Student: The target is an Ig-like virion protein, and a nanobody covers a patch of its strands and adjoining loops. What holds them together there?

Target sequence: MLRSSQRSLAVSLMTKHQKLQNPEESPSSVEVDKATITLKVGETSTITASVLPVGASQEVTFTSSNPPKAKANASGVVEGVAEGTANITVASKGSPSINKVVQVTVEAAD

Starting nanobody: QVQLQESGGGLVQPGGSLRLSCAASGSTFPIVNRGWYRQAPGKQRELVAAISIFGRTEYADSVKGRFTISRDNAKNTVYLQMNSLKPEDTAVYYCTAPLPGSNIDYWGQGTQVTVSS

Computed backbone of the complex, before any changes:
Amino acid sequence: MLRSSQRSLAVSLMTKHQKLQNPEESPSSVEVDKATITLKVGETSTITASVLPVGASQEVTFTSSNPPKAKANASGVVEGVAEGTANITVASKGSPSINKVVQVTVEAAD
Amino acid sequence: QVQLQESGGGLVQPGGSLRLSCAASGSTFPIVNRGWYRQAPGKQRELVAAISIFGRTEYADSVKGRFTISRDNAKNTVYLQMNSLKPEDTAVYYCTAPLPGSNIDYWGQGTQVTVSS
Repeated sequence: MLRSSQRSLAVSLMTKHQKLQNPEESPSSVEVDKATITLKVGETSTITASVLPVGASQEVTFTSSNPPKAKANASGVVEGVAEGTANITVASKGSPSINKVVQVTVEAAD
Repeated sequence: QVQLQESGGGLVQPGGSLRLSCAASGSTFPIVNRGWYRQAPGKQRELVAAISIFGRTEYADSVKGRFTISRDNAKNTVYLQMNSLKPEDTAVYYCTAPLPGSNIDYWGQGTQVTVSS
């Protein structure tokens, strides 16, 4: 009972943006909302990522294979820089071998 | 301020069914993974079901084939359909919504499910 009461209180505090977690689960996969992106130079698109299982940390990194063509920021916003192609690797921060690659094609502006 | 509110718990006989709902309220609530965890007295909290931003589902082995998670993004609501309920399903059920790119989770206050004759 005491343990249940403490966890019930902690859950209420989490609805106010505080973290309460079971022992941290290890990431097993990363999913993304887009497997491919096509952009014009100067356009942006945001990659939304989820790390599975749901109890694993959702912290990820976004790494471009070719920043002169396409770059990504820490929030997953991809910008087309110059005509060409790049891969954005979306990786679990704590387990980088768990990742997903998004292929980006940048086209010239009309 | 985002809040998650579970509903649909209660007392049910073995073999019965319940459908849990978890509505998100507050400011704009982004599309994220959603999950259901449960905790029985004296046990650690365990994952029951999860649904990703693509609709990919995960289930604990103990509930596969009996429970179904689904989501309605227009209503910011996730559901857990629980069929063929067993006494060992008795627990407080919590819905969760991990914040993308973060180690912060939103959790509901929980809803009790009791499976008993």

Tutor: All structures here are computed rather than measured, and each binding change reflects how a model judges that variant's interface. Numbering runs sequentially along each chain, not by an antibody scheme. The nanobody's CDR2 lies over target E31 to D33, T48, L52 and P53. Its N33, Y37, A50 and P98 surround target V54, while CDR3 pairs backbone to backbone with target Q58.

Student: Tell me if P100Y with Y106K compromises binding.

Tutor: Yes, predicted binding is compromised. Both sit in CDR3, where P100 only grazes target A49 and Q58, and Y106 has no lasting contact. The mutant cannot be placed reliably, and those sparse contacts don't explain the loss.

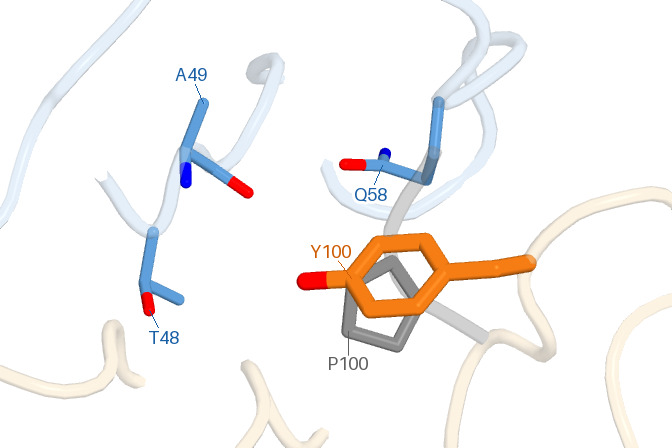
P100Y, laid onto the earlier pose, near target T48, A49 and Q58, with the old side chain gray, the new one orange and target residues blue. These views use one predicted model apiece and draw its polar contacts as dashes; the text goes by what most predictions agree on, which may be fewer bonds.

Student: Can I order I53S, F54N and P100L together without worrying about losing binding?

Tutor: No, binding is predicted to drop. In CDR2, I53 rests on target D33 and T48, and F54 covers target E31 to D33. No dependable pose emerges. Smaller polar side chains may give up that packing, though P100L could contribute.

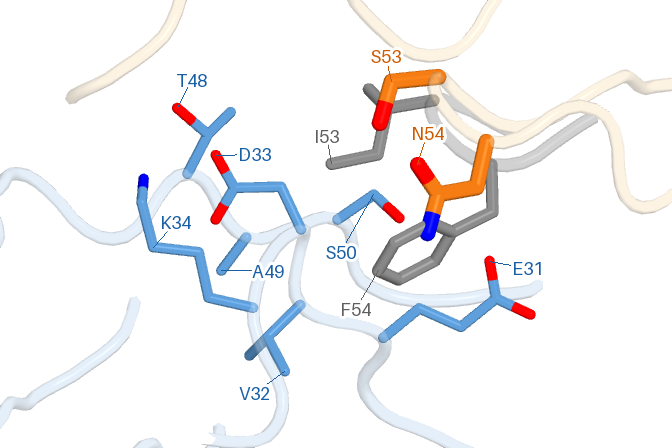
I53S and F54N, laid onto the earlier pose, near target E31 to K34 and T48 to S50.

Student: Is R34L with F54I an upgrade or a downgrade for binding?

Tutor: Neither; the prediction is a sideways move. R34 in CDR1 hardly reaches target V54, and isoleucine might replace some of F54's hydrophobic cover over target E31 to D33. The pose is too uncertain to tell, and we keep the starting design.

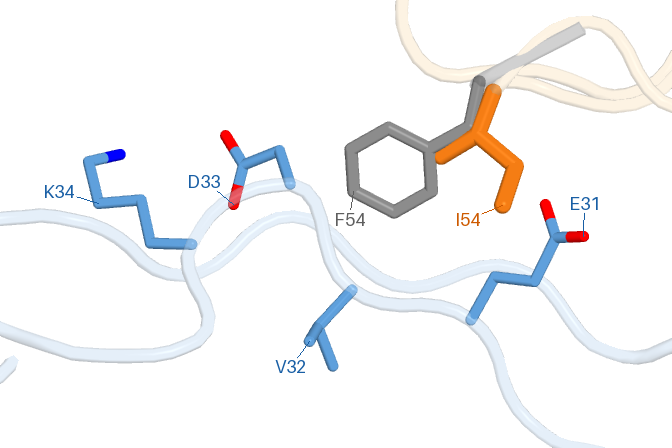
F54I beside target E31, V32, D33 and K34.

Student: What is your best estimate for L99Y, S102P and N103D: do they strengthen, weaken or preserve binding?

Tutor: They weaken it, by this estimate. In CDR3, L99 and N103 only brush the target, but S102 shares a backbone hydrogen bond with target Q58. Proline lacks an amide hydrogen and could upset that pairing, although no reliable pose confirms it.

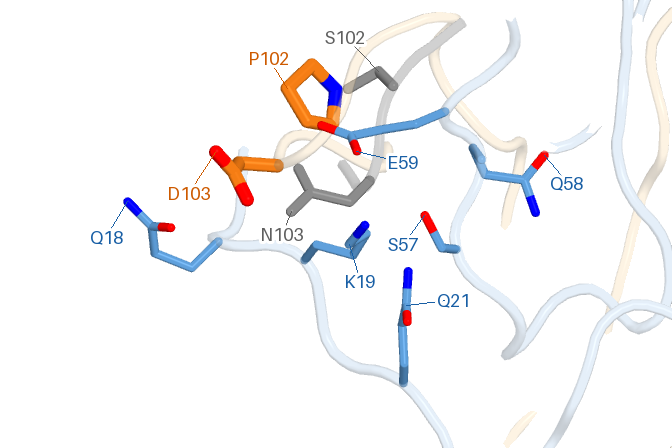
S102P and N103D near target Q21, S57, Q58 and E59.

Student: Is it correct that P98L, S102G and N103D together outperform the best design so far?

Tutor: Incorrect; that mutant is predicted to underperform, with no settled pose. P98 lies against target V54 and Q58, and glycine at 102 may loosen CDR3. N103D again puts an acid near target E59, a possible repulsion that neither mutant isolates.

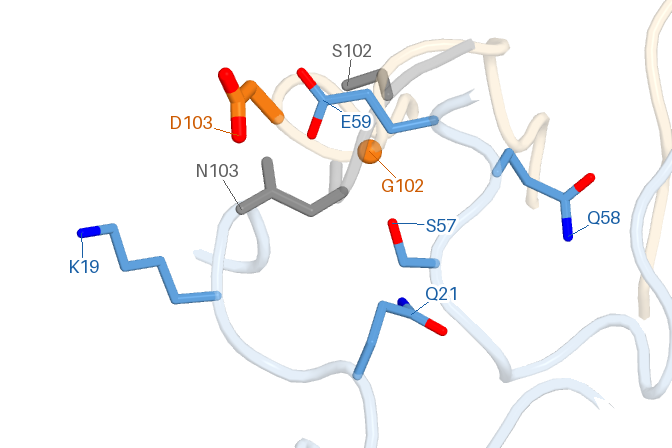
S102G and N103D near target Q21, S57, Q58 and E59.

Student: Tell me if R56T with P98R compromises binding.

Tutor: It doesn't; it strengthens predicted binding. In CDR2, T56 trades a salt bridge to target E31 for a hydrogen bond and still touches target L52. R98 hydrogen-bonds to the backbone of target V54 and A56, plausibly because arginine offers donors that proline lacks. The pose shifts: binder S102 loses its bond to target Q58, while N103 bonds to target S57 and Q58. Both mutations carry forward.

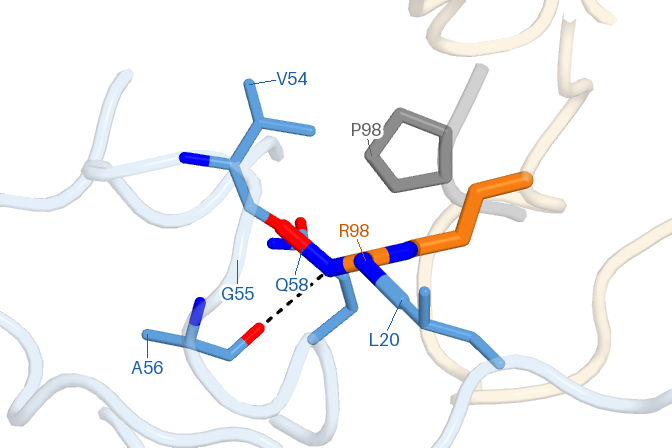
P98R beside target V54, G55, A56 and Q58.

Student: Can I safely order S52E with S102A?

Tutor: No, predicted binding drops sharply, and no reliable pose remains. S52 in CDR2 hydrogen-bonds to target E31, so glutamate there would set acid against acid. S102 now only skims target Q58 and E59, making S52E the likelier cause.

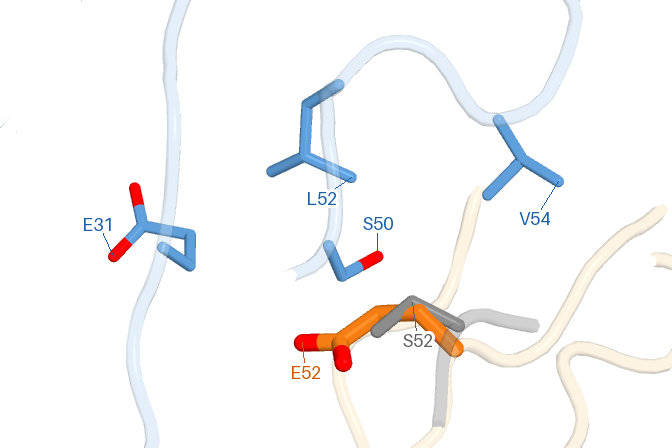
S52E beside target E31, S50, L52 and V54.

Student: Are E58I, S102L and D105I together an upgrade or a downgrade?

Tutor: A large predicted downgrade. Binder E58, in CDR2, leans on target P53 and hydrogen-bonds to the backbone of target V54, which an isoleucine side chain cannot do. D105 in CDR3 touches target L20. Without a trustworthy pose, the blame stays shared.

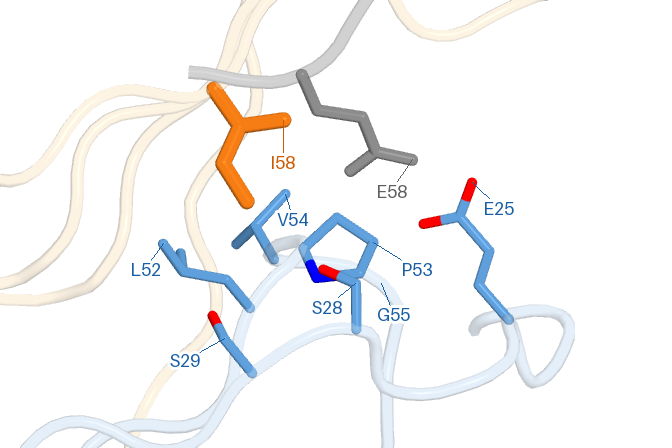
E58I near target E25, L52, P53, V54 and G55.

Student: By your best estimate, does I53Q with N103Q strengthen, weaken or preserve binding?

Tutor: It weakens it, by this estimate. Q53 swaps packing on target S50 for hydrogen bonds to S50 and the A49 backbone. Q103 keeps target S57 but loses the bond to the Q58 backbone, perhaps through its extra length. New hydrogen bonds need not pay off, since they replace bonds to water.

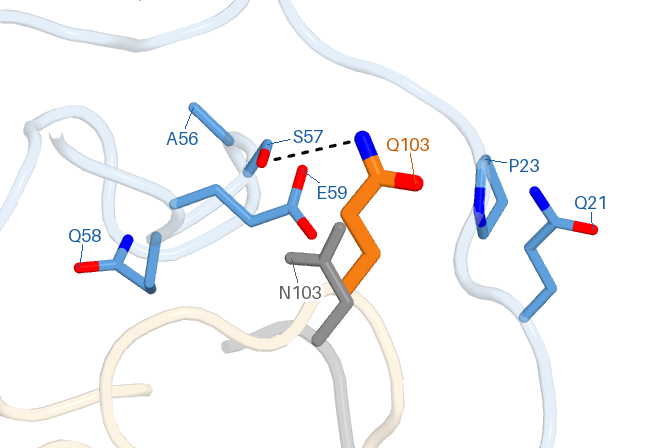
N103Q beside target S57, Q58 and E59.

Student: Is it correct that E58A with G101D outperforms the best design so far?

Tutor: Incorrect; it is predicted to underperform badly, and its placement is uncertain. Alanine cannot make the side-chain bond from binder E58 to the target V54 backbone. G101D also brings an acid near target E59 from the CDR3 loop. Either could hurt.

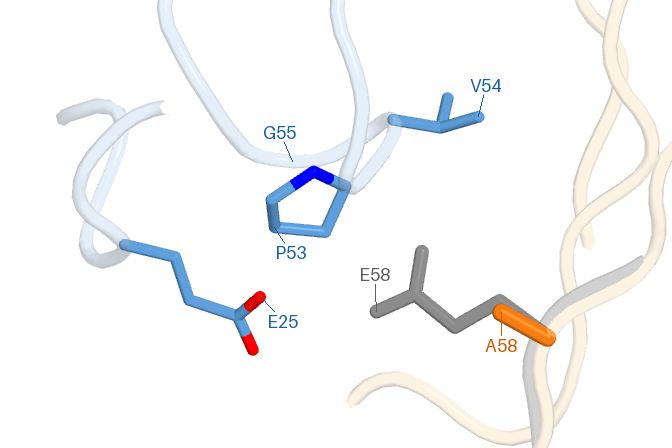
E58A, laid onto the earlier pose, near target E25, P53, V54 and G55.

Student: Tell me if S52T with G101T compromises binding.

Tutor: No, predicted binding is intact, at about the same level. T52 keeps a hydroxyl bonded to target E31. T101 reaches target V60, which glycine did not, but binder T56 loses target L52. These may cancel, and neither mutation is kept.

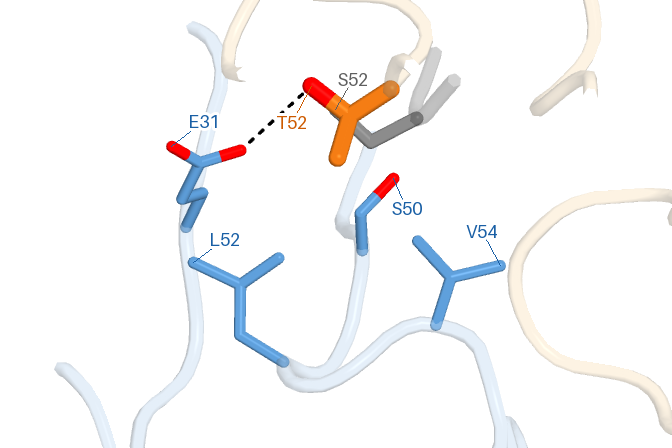
S52T beside target E31, S50, L52 and V54.

Student: Can I order I53A, F54E, G101D and D105Y together without risking binding?

Tutor: No, binding is expected to fall steeply. F54 now spans target E31 to D33 and T48 to S50, so glutamate would replace a broad ring with a charge beside two acids. I53A also trims the side chain touching target S50. With four mutations and no credible pose, the cause is unproven.

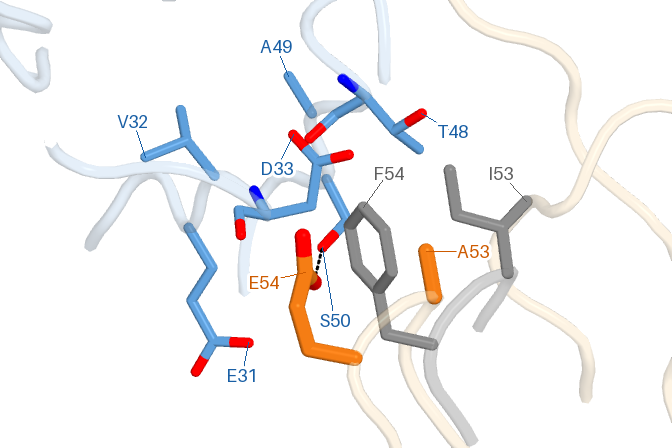
I53A and F54E near target E31 to D33 and T48 to S50.

Student: Upgrade or downgrade: S52W, L99R and S102A?

Tutor: A severe downgrade in the prediction. Tryptophan may be too bulky where serine meets target E31, while L99 and S102 merely graze target Q58. No clear pose is available to confirm the crowding.

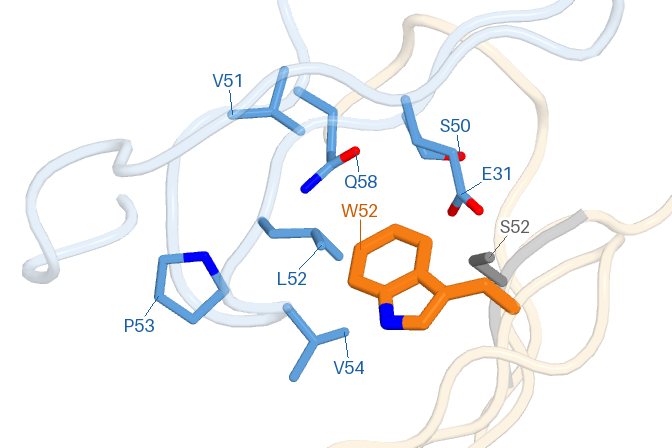
S52W near target E31, S50, L52 and V54.

Student: What is your estimate for I53E with L99I: stronger, weaker or preserved binding?

Tutor: Much weaker, by this estimate, and without a dependable pose. L99I is conservative and lies at the fringe. That points toward I53E, which replaces hydrophobic contact on target S50 with a charge near an already acidic patch.

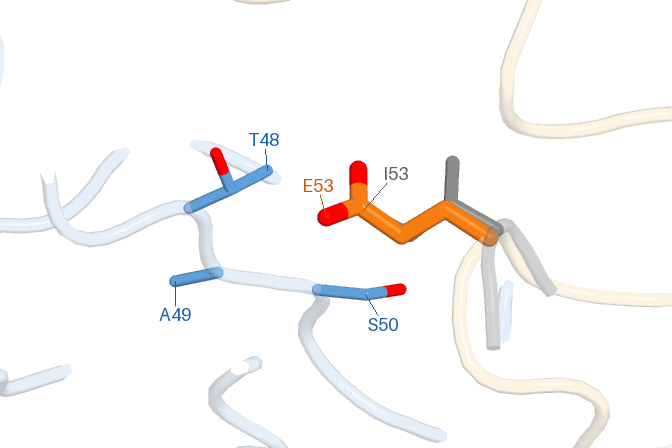
I53E, laid onto the earlier pose, beside target T48, A49 and S50.

Student: Is it correct that N33L, P100A and G101L together outperform the best design so far?

Tutor: Correct; they outperform it by a wide predicted margin. L33 in CDR1 gives up a hydrogen bond to target S50 but stays against hydrophobic V54. L101 reaches target F62 and S75 and pairs with the Q58 backbone, while A100 has no lasting contact. The pose shifts, bringing binder V32 and L47 onto the target and lifting I53 and F54 off target S50. Added hydrophobic burial may explain the gain, and all three carry forward.

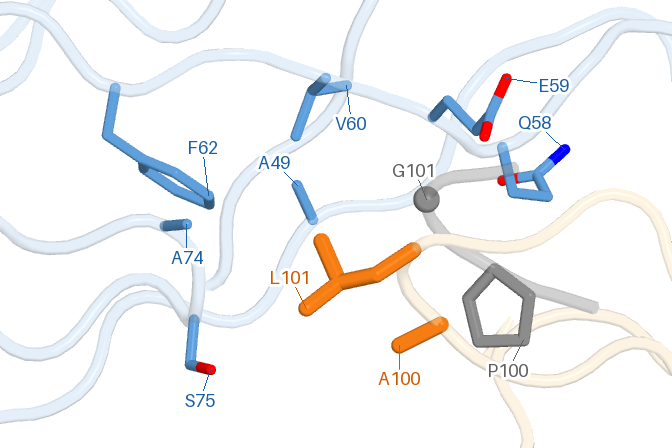
P100A and G101L near target Q58, V60, F62 and S75.

Student: Tell me if I31V, S52N and N103S together compromise binding.

Tutor: Yes, predicted binding is heavily compromised. Position 31 in CDR1 stays out of contact, and N52 keeps the bond to target E31 while adding contact with S50. S103 still touches target S57 but loses N103's hydrogen bonds to S57, E59 and the Q58 backbone. Losing that network may be costly in this design.

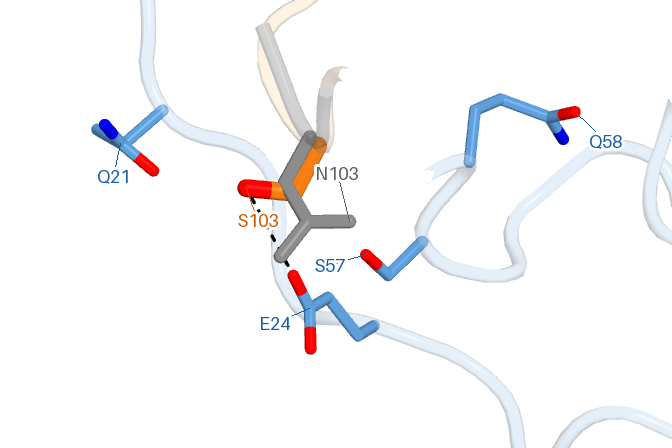
N103S, with the old binder laid onto the new pose, near target Q21, E24, S57 and Q58.

Student: Can I order L99V with D105A without worrying about losing binding?

Tutor: Yes, binding is predicted to improve. V99 only brushes target Q58, as leucine did, and A105 just reaches target Q18. Elsewhere, binder L33 gains target S50 and L52, and Y37 replaces L47 against target V54. The benefit seems indirect, and both mutations are kept.

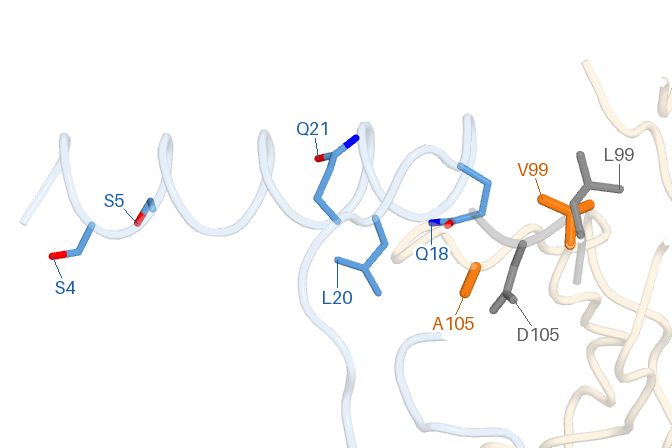
L99V and D105A with target Q18, L20 and Q21.

Student: Are R34M, S52N, N103S and I104R together an upgrade or a downgrade?

Tutor: A predicted upgrade, so all four are kept. M34 and R104 have no lasting target contact. N52 hydrogen-bonds to both target E31 and S50, and binder W107 gains a bond to the target L20 backbone. S52N and N103S appeared in a much poorer mutant earlier, but here N103 was only resting on target E59, as S103 does. Serine may therefore cost less, though the accompanying mutations differ too.

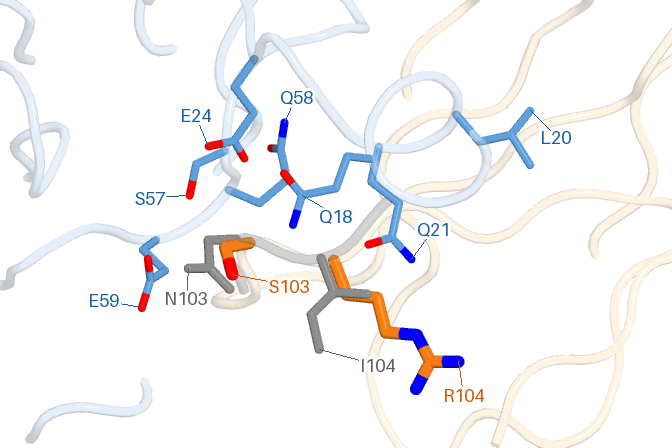
N103S and I104R near target L20, Q21, S57, Q58 and E59.

Student: Which design is best overall?

Tutor: This last one, with a confidently modelled interface and far better predicted binding than the start.

Final nanobody: QVQLQESGGGLVQPGGSLRLSCAASGSTFPIVLMGWYRQAPGKQRELVAAINIFGTTEYADSVKGRFTISRDNAKNTVYLQMNSLKPEDTAVYYCTARVALSSRAYWGQGTQVTVSS

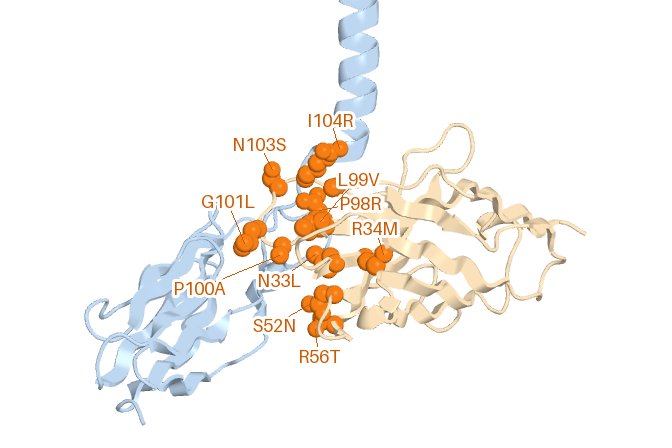
The final complex, with the target pale blue, the nanobody pale orange and side chains that differ from the start as orange spheres.

Student: So what does this target want from a binder?

Tutor: The predictions favor hydrophobic side chains around target V54, supplied by binder L33, Y37, L47 and A50. They favor hydrogen bonds to the target's V54 to A56 backbone from binder R98 and E58. In CDR3, L101 reaches target F62 and, with S102, pairs with the Q58 backbone, while framework R45 and W107 hold target L20.

Near target E31, the favored binder has small, neutral hydrogen-bonding residues at 52 and 56, with hydrophobic ones at 53 and 54. The predictions argue against acids at 52 to 54 or near target E59, great bulk at 52, and removing binder E58. Because mutations always came in groups, these preferences are inferences, and position 103 suggests that they can depend on the rest of the design.